Engineer: The target is the PsbP protein from Winogradskyella: MKSTLYIVVFCFCFSFAKSQNKNLKTYKFGAYKLNYPKAWKIQKNPFGFQLLPKEKELIKKRAAFVYIINSKIKKFIGKTDIVSYLKQYAETPDHHIKSKSFRITEIKDNAKYQYKITSEIVFVLSDEISTRVEYFNFSGEFVSSIMYQARKDIFEKYKNDAMLIINSIQQR

The starting minibinder is: SKDFLGLKYPELAPVVWDAVKGIARRAVETDDPEEKQKLIDEIMDIAVKILMKNGLTEEEAEEVAEYVTEKMLEWKGFDDE

The predicted pose of the binder on its target:
Amino acid sequence: MKSTLYIVVFCFCFSFAKSQNKNLKTYKFGAYKLNYPKAWKIQKNPFGFQLLPKEKELIKKRAAFVYIINSKIKKFIGKTDIVSYLKQYAETPDHHIKSKSFRITEIKDNAKYQYKITSEIVFVLSDEISTRVEYFNFSGEFVSSIMYQARKDIFEKYKNDAMLIINSIQQR
Amino acid sequence: SKDFLGLKYPELAPVVWDAVKGIARRAVETDDPEEKQKLIDEIMDIAVKILMKNGLTEEEAEEVAEYVTEKMLEWKGFDDE
């Protein structure tokens, strides 16, 4: 009985050590860094950068991405206003969107992100549904967010990679 | 709210950027004020057309295009390796 326990613990530790970090890259931006799978690429622009799976047709259509926007920081005053702030943000009309539904969720077990907004969106020029998840960090008087968006039919396929990226963001 | 202007169209800004980034590089690099303004006008025209095609009103498209153009001209990424 005791020897069986040692064998299980040893095998678990060995397997755990073998699985870490073989296919990850690090990207530094401002005071922060993140990790992302080698199967993804970065595209920079003046507004921030996107990370996209290295799939030619997905890149061409921007069908799945994580997006970090440089200036997505607003001075936030008073914690009692958080849900009102997020509701106002999510309800802002957009003429390029044909239909949108959203849900605001408090995240109670995450040290970095306290709220998320999950949206189902149909854009004016498309008949396809996109799923968007925005993770919000509230720190002092400021709020920032990170977005994962994908066409609904592939959202789950890339979700674990996207969450790996989003959860890896830290100060350097 | 005005606080969200730069974040209002996150999925369209990269599309506009892809269309105008070559012109934007030339606009940042030129010292001739007339050529610079001509290049800026060309960026605005292209950006407004793309944004209106995607459902924005002309007024909204002009507002977003001005913001996008401002960010392109301020961007230091043209100097990065």

Analyst: All structures here are modeled, and every effect on binding is a prediction drawn from them, not a measurement.

Engineer: What does W75Y do to the starting binder?

Analyst: Predicted binding is essentially unchanged, so the parent stays. Trp75, in a binder loop, rests against the target's Lys44, Asn45 and Pro46. Tyrosine loses Lys44 but keeps the other two, suggesting that a smaller aromatic ring covers what matters.

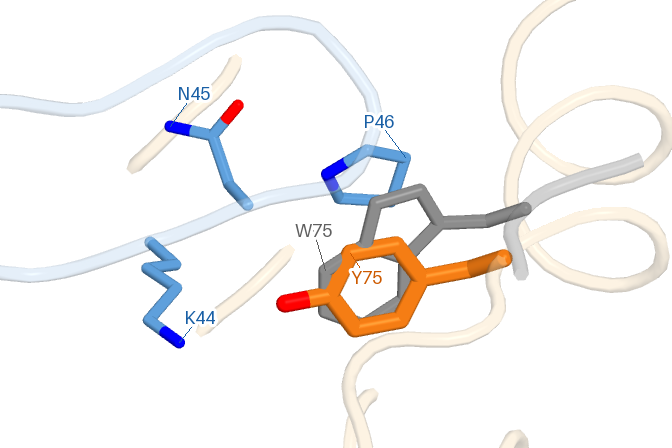
W75Y beside target Lys44, Asn45 and Pro46, with the old side chain gray, the new one orange and target residues blue. Here and below, any dashes link polar atoms that lie close in one sampled model; the text counts only contacts that most of the models share.

Engineer: What about F4I, N54I, L56S and W75H together?

Analyst: Predicted binding is weaker, and the variant is dropped. In the parent, these binder positions meet the target's Tyr85 and Tyr89, Leu125, His96, and the Lys44 to Pro46 stretch, respectively. The variant cannot be placed reliably, so its contacts are unknown and no single substitution can be blamed.

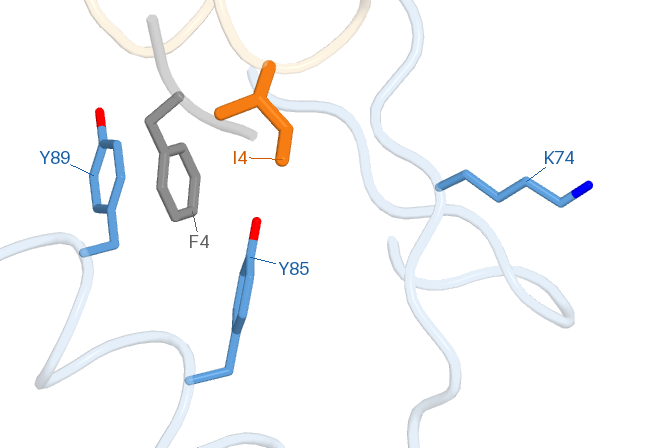
F4I with target Lys74, Tyr85 and Tyr89.

Engineer: And G55Y?

Analyst: The calculation disfavors it. The binder's loop glycine only grazes target His95, whereas tyrosine reaches Val124 and Leu125. However, binder Leu56 leaves target His96, and binder Glu11 switches its hydrogen bond from His96 to target Gln149. The ring may unsettle the loop, though the contacts leave the cause uncertain.

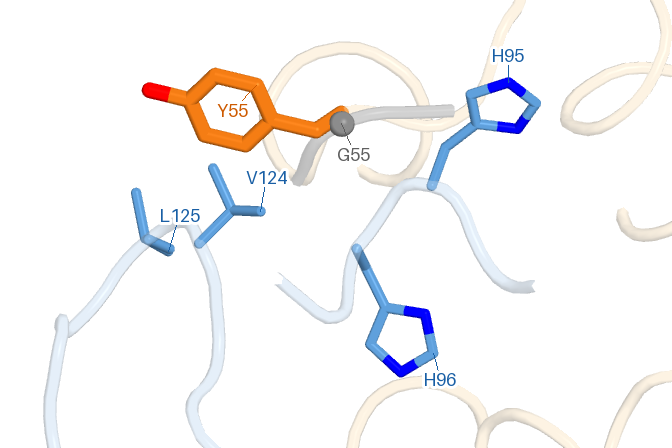
G55Y with target His95, His96, Val124 and Leu125.

Engineer: How does E11M fare?

Analyst: It makes little predicted difference, and Glu11 stays. This residue in the binder's second helix hydrogen-bonds to target His96, forms a salt bridge with Arg132 and lies against Phe123. Methionine gives up the polar links but touches both Phe65 and Phe123, so hydrophobic packing plausibly compensates.

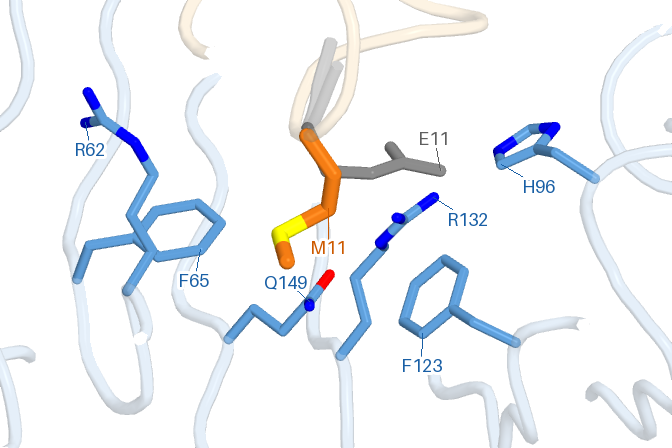
E11M with target Phe65, His96, Phe123 and Arg132.

Engineer: What happens with W17F?

Analyst: Predicted binding is stronger, and this becomes the parent. Both rings extend from the binder's second helix onto target Asn45 and Pro46. The smaller one may fit more comfortably in this setting, but the unchanged partners offer no explanation.

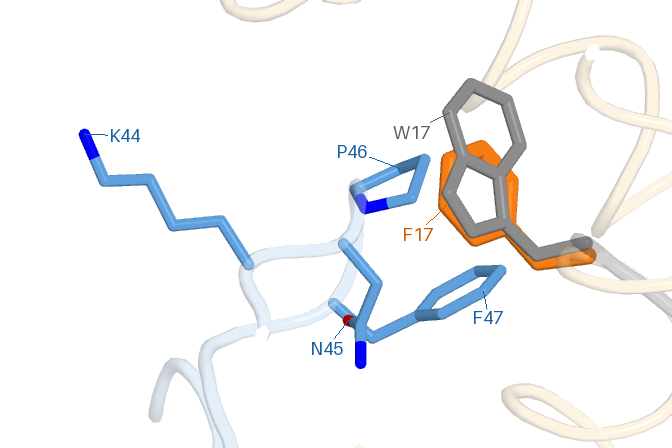
W17F with target Lys44, Asn45, Pro46 and Phe47.

Engineer: And W75L on that parent?

Analyst: That is a large predicted loss, so Trp75 stays. The binder's tryptophan covers target Lys44, Asn45 and Pro46, while leucine leaves no dependable model of the complex. Since tyrosine is tolerated, I infer that this site wants a flat aromatic face, which often pairs well with proline.

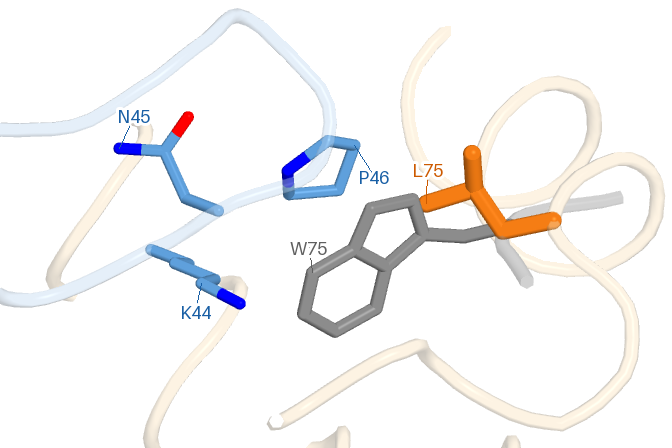
W75L with target Lys44, Asn45 and Pro46.

Engineer: What does F4S do?

Analyst: The prediction hardly moves, and the parent stands. Phe4, in the binder's first helix, sits against target Tyr85 and Tyr89, while serine makes no lasting contact. That aromatic packing appears dispensable.

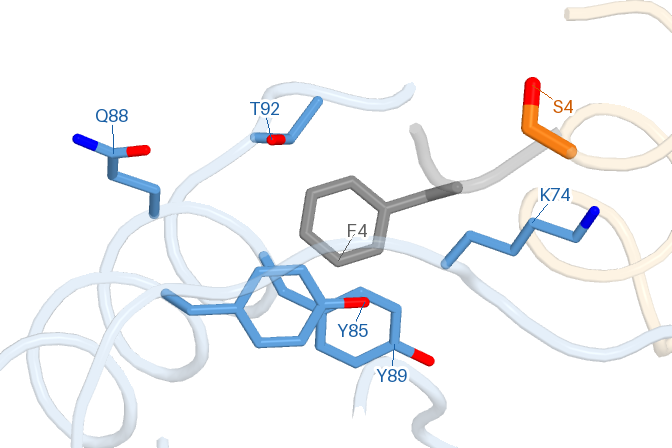
F4S with target Lys74, Tyr85, Gln88, Tyr89 and Thr92.

Engineer: What about reversing a charge with K53E?

Analyst: It is neutral in the calculation and is not kept. Either side chain in the binder's third helix only brushes target Leu125, so charge probably matters little here. New contacts elsewhere, binder Phe4 with target Ile73 and binder Lys8 with target Asp94, bring no net benefit.

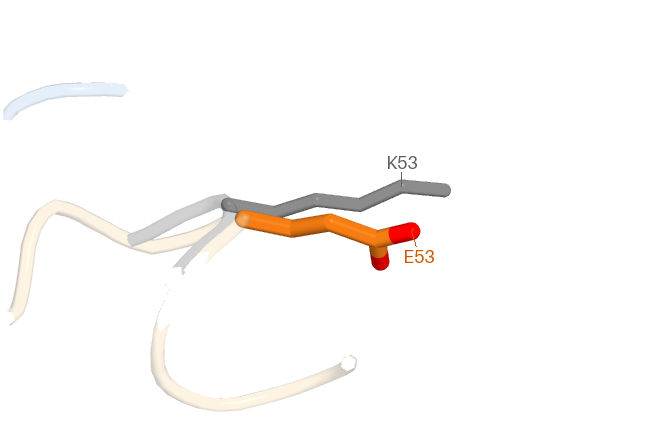
K53E, with no target residue near enough to be drawn.

Engineer: How do F4N, A13I and F17L combine?

Analyst: They give a predicted loss and are set aside. Binder Asn4 leaves the target's two tyrosines and skims Lys72 and Ile73. In the second helix, Ile13 meets target Phe47 as alanine does, and Leu17 keeps Asn45 and Pro46 while adding Phe47. Binder Pro10 even gains a backbone hydrogen bond to target Gln50. Losing the ring at 17 could matter, but that change is not isolated.

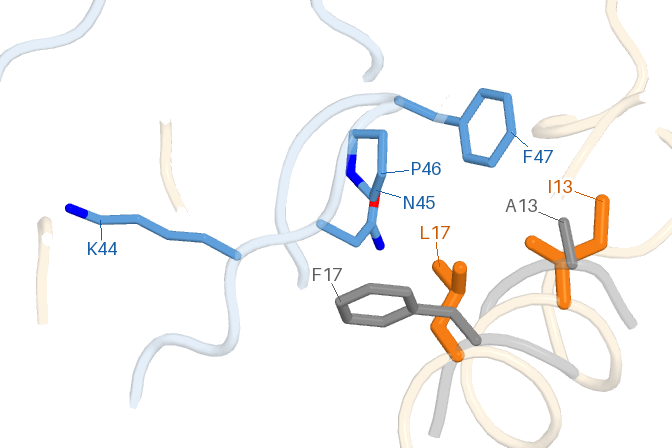
F17L and A13I with target Lys44, Asn45, Pro46 and Phe47.

Engineer: And K8I, L12K and Y67R?

Analyst: Predicted binding is much weaker, so the parent remains. Binder Lys8 lies at the edge of target Asp94, Leu12 against target His96, and the binder's Tyr67 against target Phe47. No trustworthy arrangement emerges for the variant. Putting positive charges at two packing positions is a possible cause.

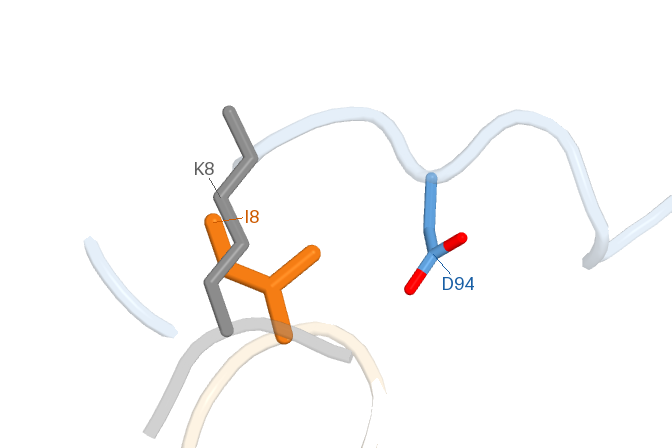
K8I with target Asp94.

Engineer: What does L7F change?

Analyst: Predicted binding stays about level, and Leu7 is retained. From the binder's first helix, leucine touches target Tyr89, while phenylalanine finds no consistent partner. Binder Thr57 gains contact with target His95 as binder Glu11 loses its hydrogen bond to target His96, perhaps an even trade.

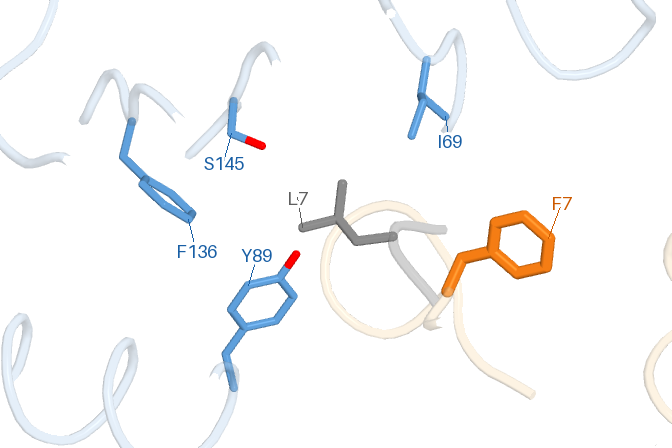
L7F with target Ile69, Tyr89, Phe136 and Ser145.

Engineer: What about L5E, Y9N, L12Q and W75A?

Analyst: The calculation strongly disfavors that set, and it is discarded. Binder Leu5 scarcely reaches target Lys72, but Tyr9 and Leu12 both rest on target His96, and Trp75 covers the Pro46 patch. The variant's placement is too uncertain to read. Stripping nonpolar surface from both patches could explain the loss, without singling out one substitution.

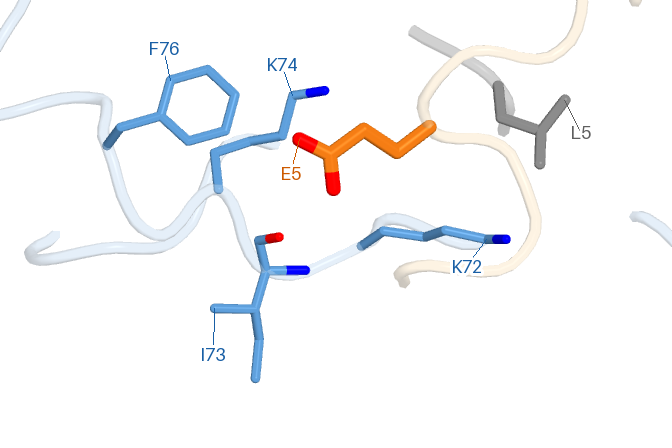
L5E with target Lys72, Ile73, Lys74 and Phe76, the variant overlaid on the parent's pose.

Engineer: How about A13M, T57P and W75Y?

Analyst: This is a predicted gain, and all three enter the parent. Binder Met13 offers target Phe47 a longer nonpolar side chain than alanine. Pro57, in a binder loop, settles against target His95, which threonine only grazes, while binder Glu60 loses its packing there. Tyr75 again holds target Asn45 and Pro46 without Lys44. Because W75Y alone is neutral in the starting design, the other two are likelier contributors, but neither is isolated.

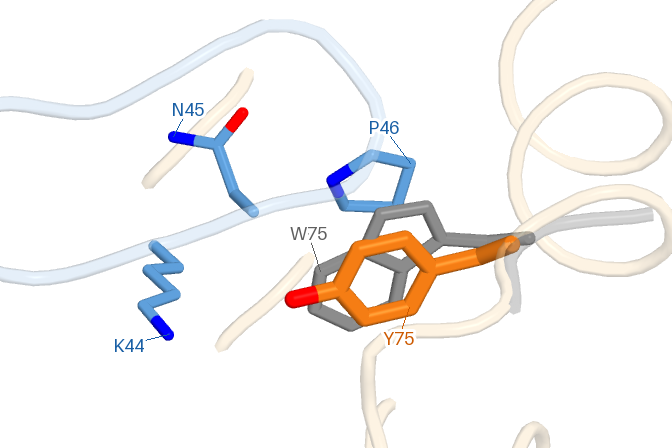
W75Y with target Lys44, Asn45 and Pro46.

Engineer: And L12F, D18K and E60Q?

Analyst: A large predicted loss follows, and none is kept. Binder Phe12 still meets target His96. Gln60, in the fourth helix, touches target His95 but lacks glutamate's hydrogen bond. Lys18, in the second helix, loses aspartate's salt bridge to target Arg62 and finds no stable partner. Placing a positive charge near that arginine is a plausible culprit, though the other changes may contribute.

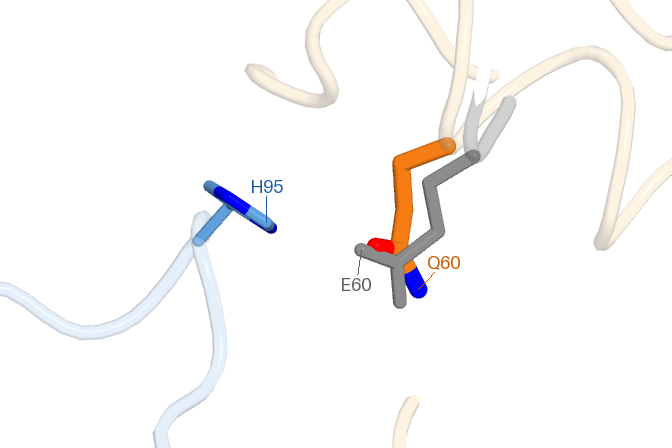
E60Q with target His95.

Engineer: What happens with P14L, F17W, K53E and G55K?

Analyst: The calculation favors this variant, which becomes the parent. Binder Leu14 keeps proline's contacts with target Gln50, Arg62 and Tyr67, and adds Asn45 and Phe47. The restored Trp17 covers the same Asn45 and Pro46 as phenylalanine. Binder Glu53 eases away from target Leu125, while Lys55 reaches target Val124. Elsewhere, binder Glu11 trades target His96 for Gln149, and the binder's Tyr67 leaves target Phe47. Leucine's wider reach is suggestive, but this variant cannot apportion credit.

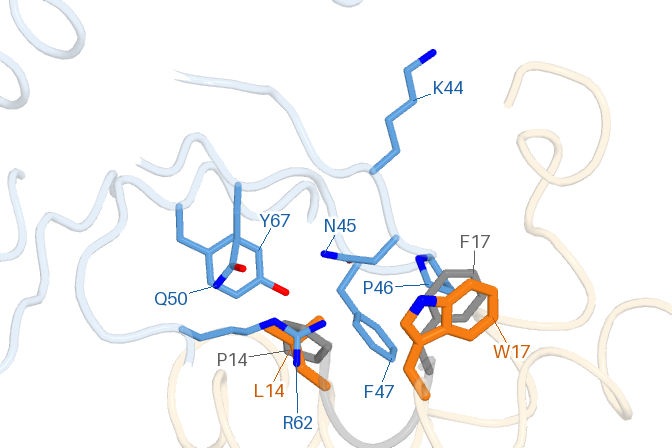
P14L and F17W with target Asn45, Pro46, Phe47, Gln50, Arg62 and Tyr67.

Engineer: What about F4Y?

Analyst: Predicted binding strengthens, and Tyr4 is carried forward. The binder's Phe4 lies against target Tyr85 and Tyr89, yet tyrosine has no persistent target contact. Binder Leu7 also leaves target Tyr89, and binder Lys8 loses a hydrogen bond to the backbone of target Pro93. These contacts do not account for the gain.

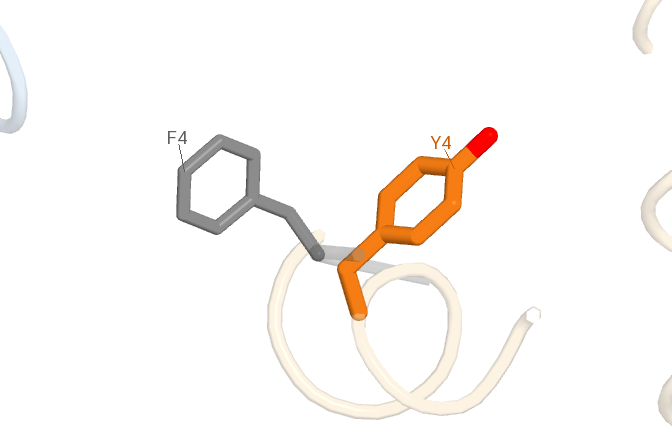
F4Y, with the old binder overlaid on the new pose and no target residue near enough to be drawn.

Engineer: And going back with L14P?

Analyst: Predicted binding weakens, so Leu14 stays. Proline keeps target Gln50, Arg62 and Tyr67 but loses Asn45 and Phe47. Binder Glu11 regains its hydrogen bond to target His96, and the binder's Tyr67 returns to Phe47, without making up the difference. This single substitution supports leucine's value, probably through broader packing, and perhaps because it can donate the helical backbone hydrogen bond that proline cannot.

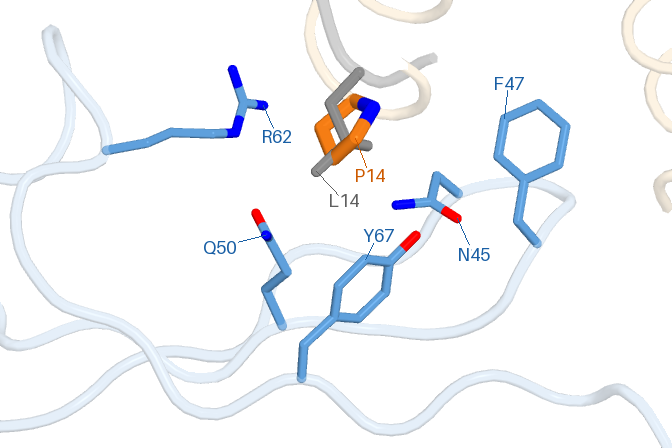
L14P with target Asn45, Phe47, Gln50, Arg62 and Tyr67.

Engineer: How do M13R, L14V, L56Q and P57E fare?

Analyst: Predicted binding is far weaker, and the parent is kept. Binder Met13 and Leu14 both press on target Phe47, while Pro57 rests on target His95 and Leu56 skims it. The variant has no credible docked arrangement. Adding charge at both patches and shortening residue 14 could each hurt, but their effects cannot be separated.

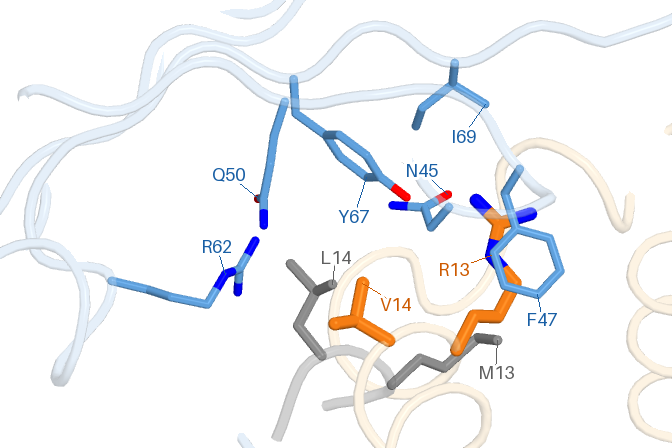
L14V and M13R with target Asn45, Phe47, Gln50, Arg62, Tyr67 and Ile69.

Engineer: Which design comes out best overall?

Analyst: The parent established by F4Y, which also carries A13M, P14L, K53E, G55K, T57P and W75Y, with Trp17 restored. Its modeled interface is confident, and its predicted binding is far stronger than the starting design's: SKDYLGLKYPELMLVVWDAVKGIARRAVETDDPEEKQKLIDEIMDIAVKILMENKLPEEEAEEVAEYVTEKMLEYKGFDDE

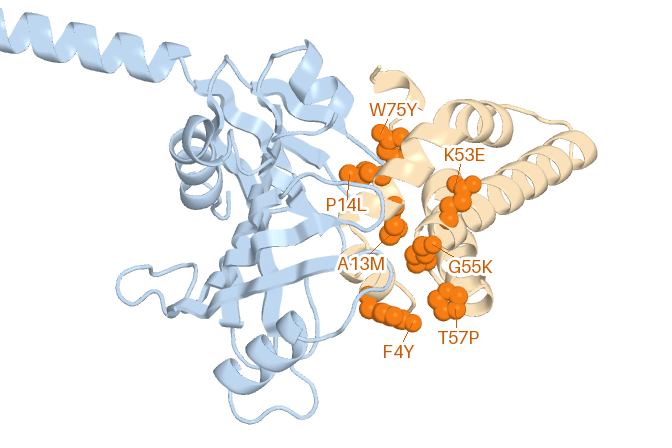
The final complex, with the target pale blue, the binder pale orange and side chains that differ from the start as orange spheres.

Engineer: So what does this target want from a binder?

Analyst: The predictions favor nonpolar and aromatic cover over the target's Asn45, Pro46 and Phe47. The clearest evidence supports leucine at binder position 14 and tyrosine or tryptophan at 75. Phenylalanine or tryptophan at 17 also fits, and Met13 on Phe47 belongs to a favored combination.

The best model also sets binder Pro10 against target Tyr67 and Met147, Tyr9 and Leu12 against target His96, and Lys55 and Pro57 against target His95. Binder Asp18 pairs with target Arg62, and Glu11 with target Arg132, although methionine is tolerated at 11. Positions 4, 7 and 53 accept some variation, with an unexplained preference for tyrosine at 4.

The calculations argue against leucine at 75, proline at 14 and tyrosine at 55. More tentatively, since the evidence comes from combined substitutions, they discourage lysine at 18 and charged or polar replacements at 9, 12 and 13.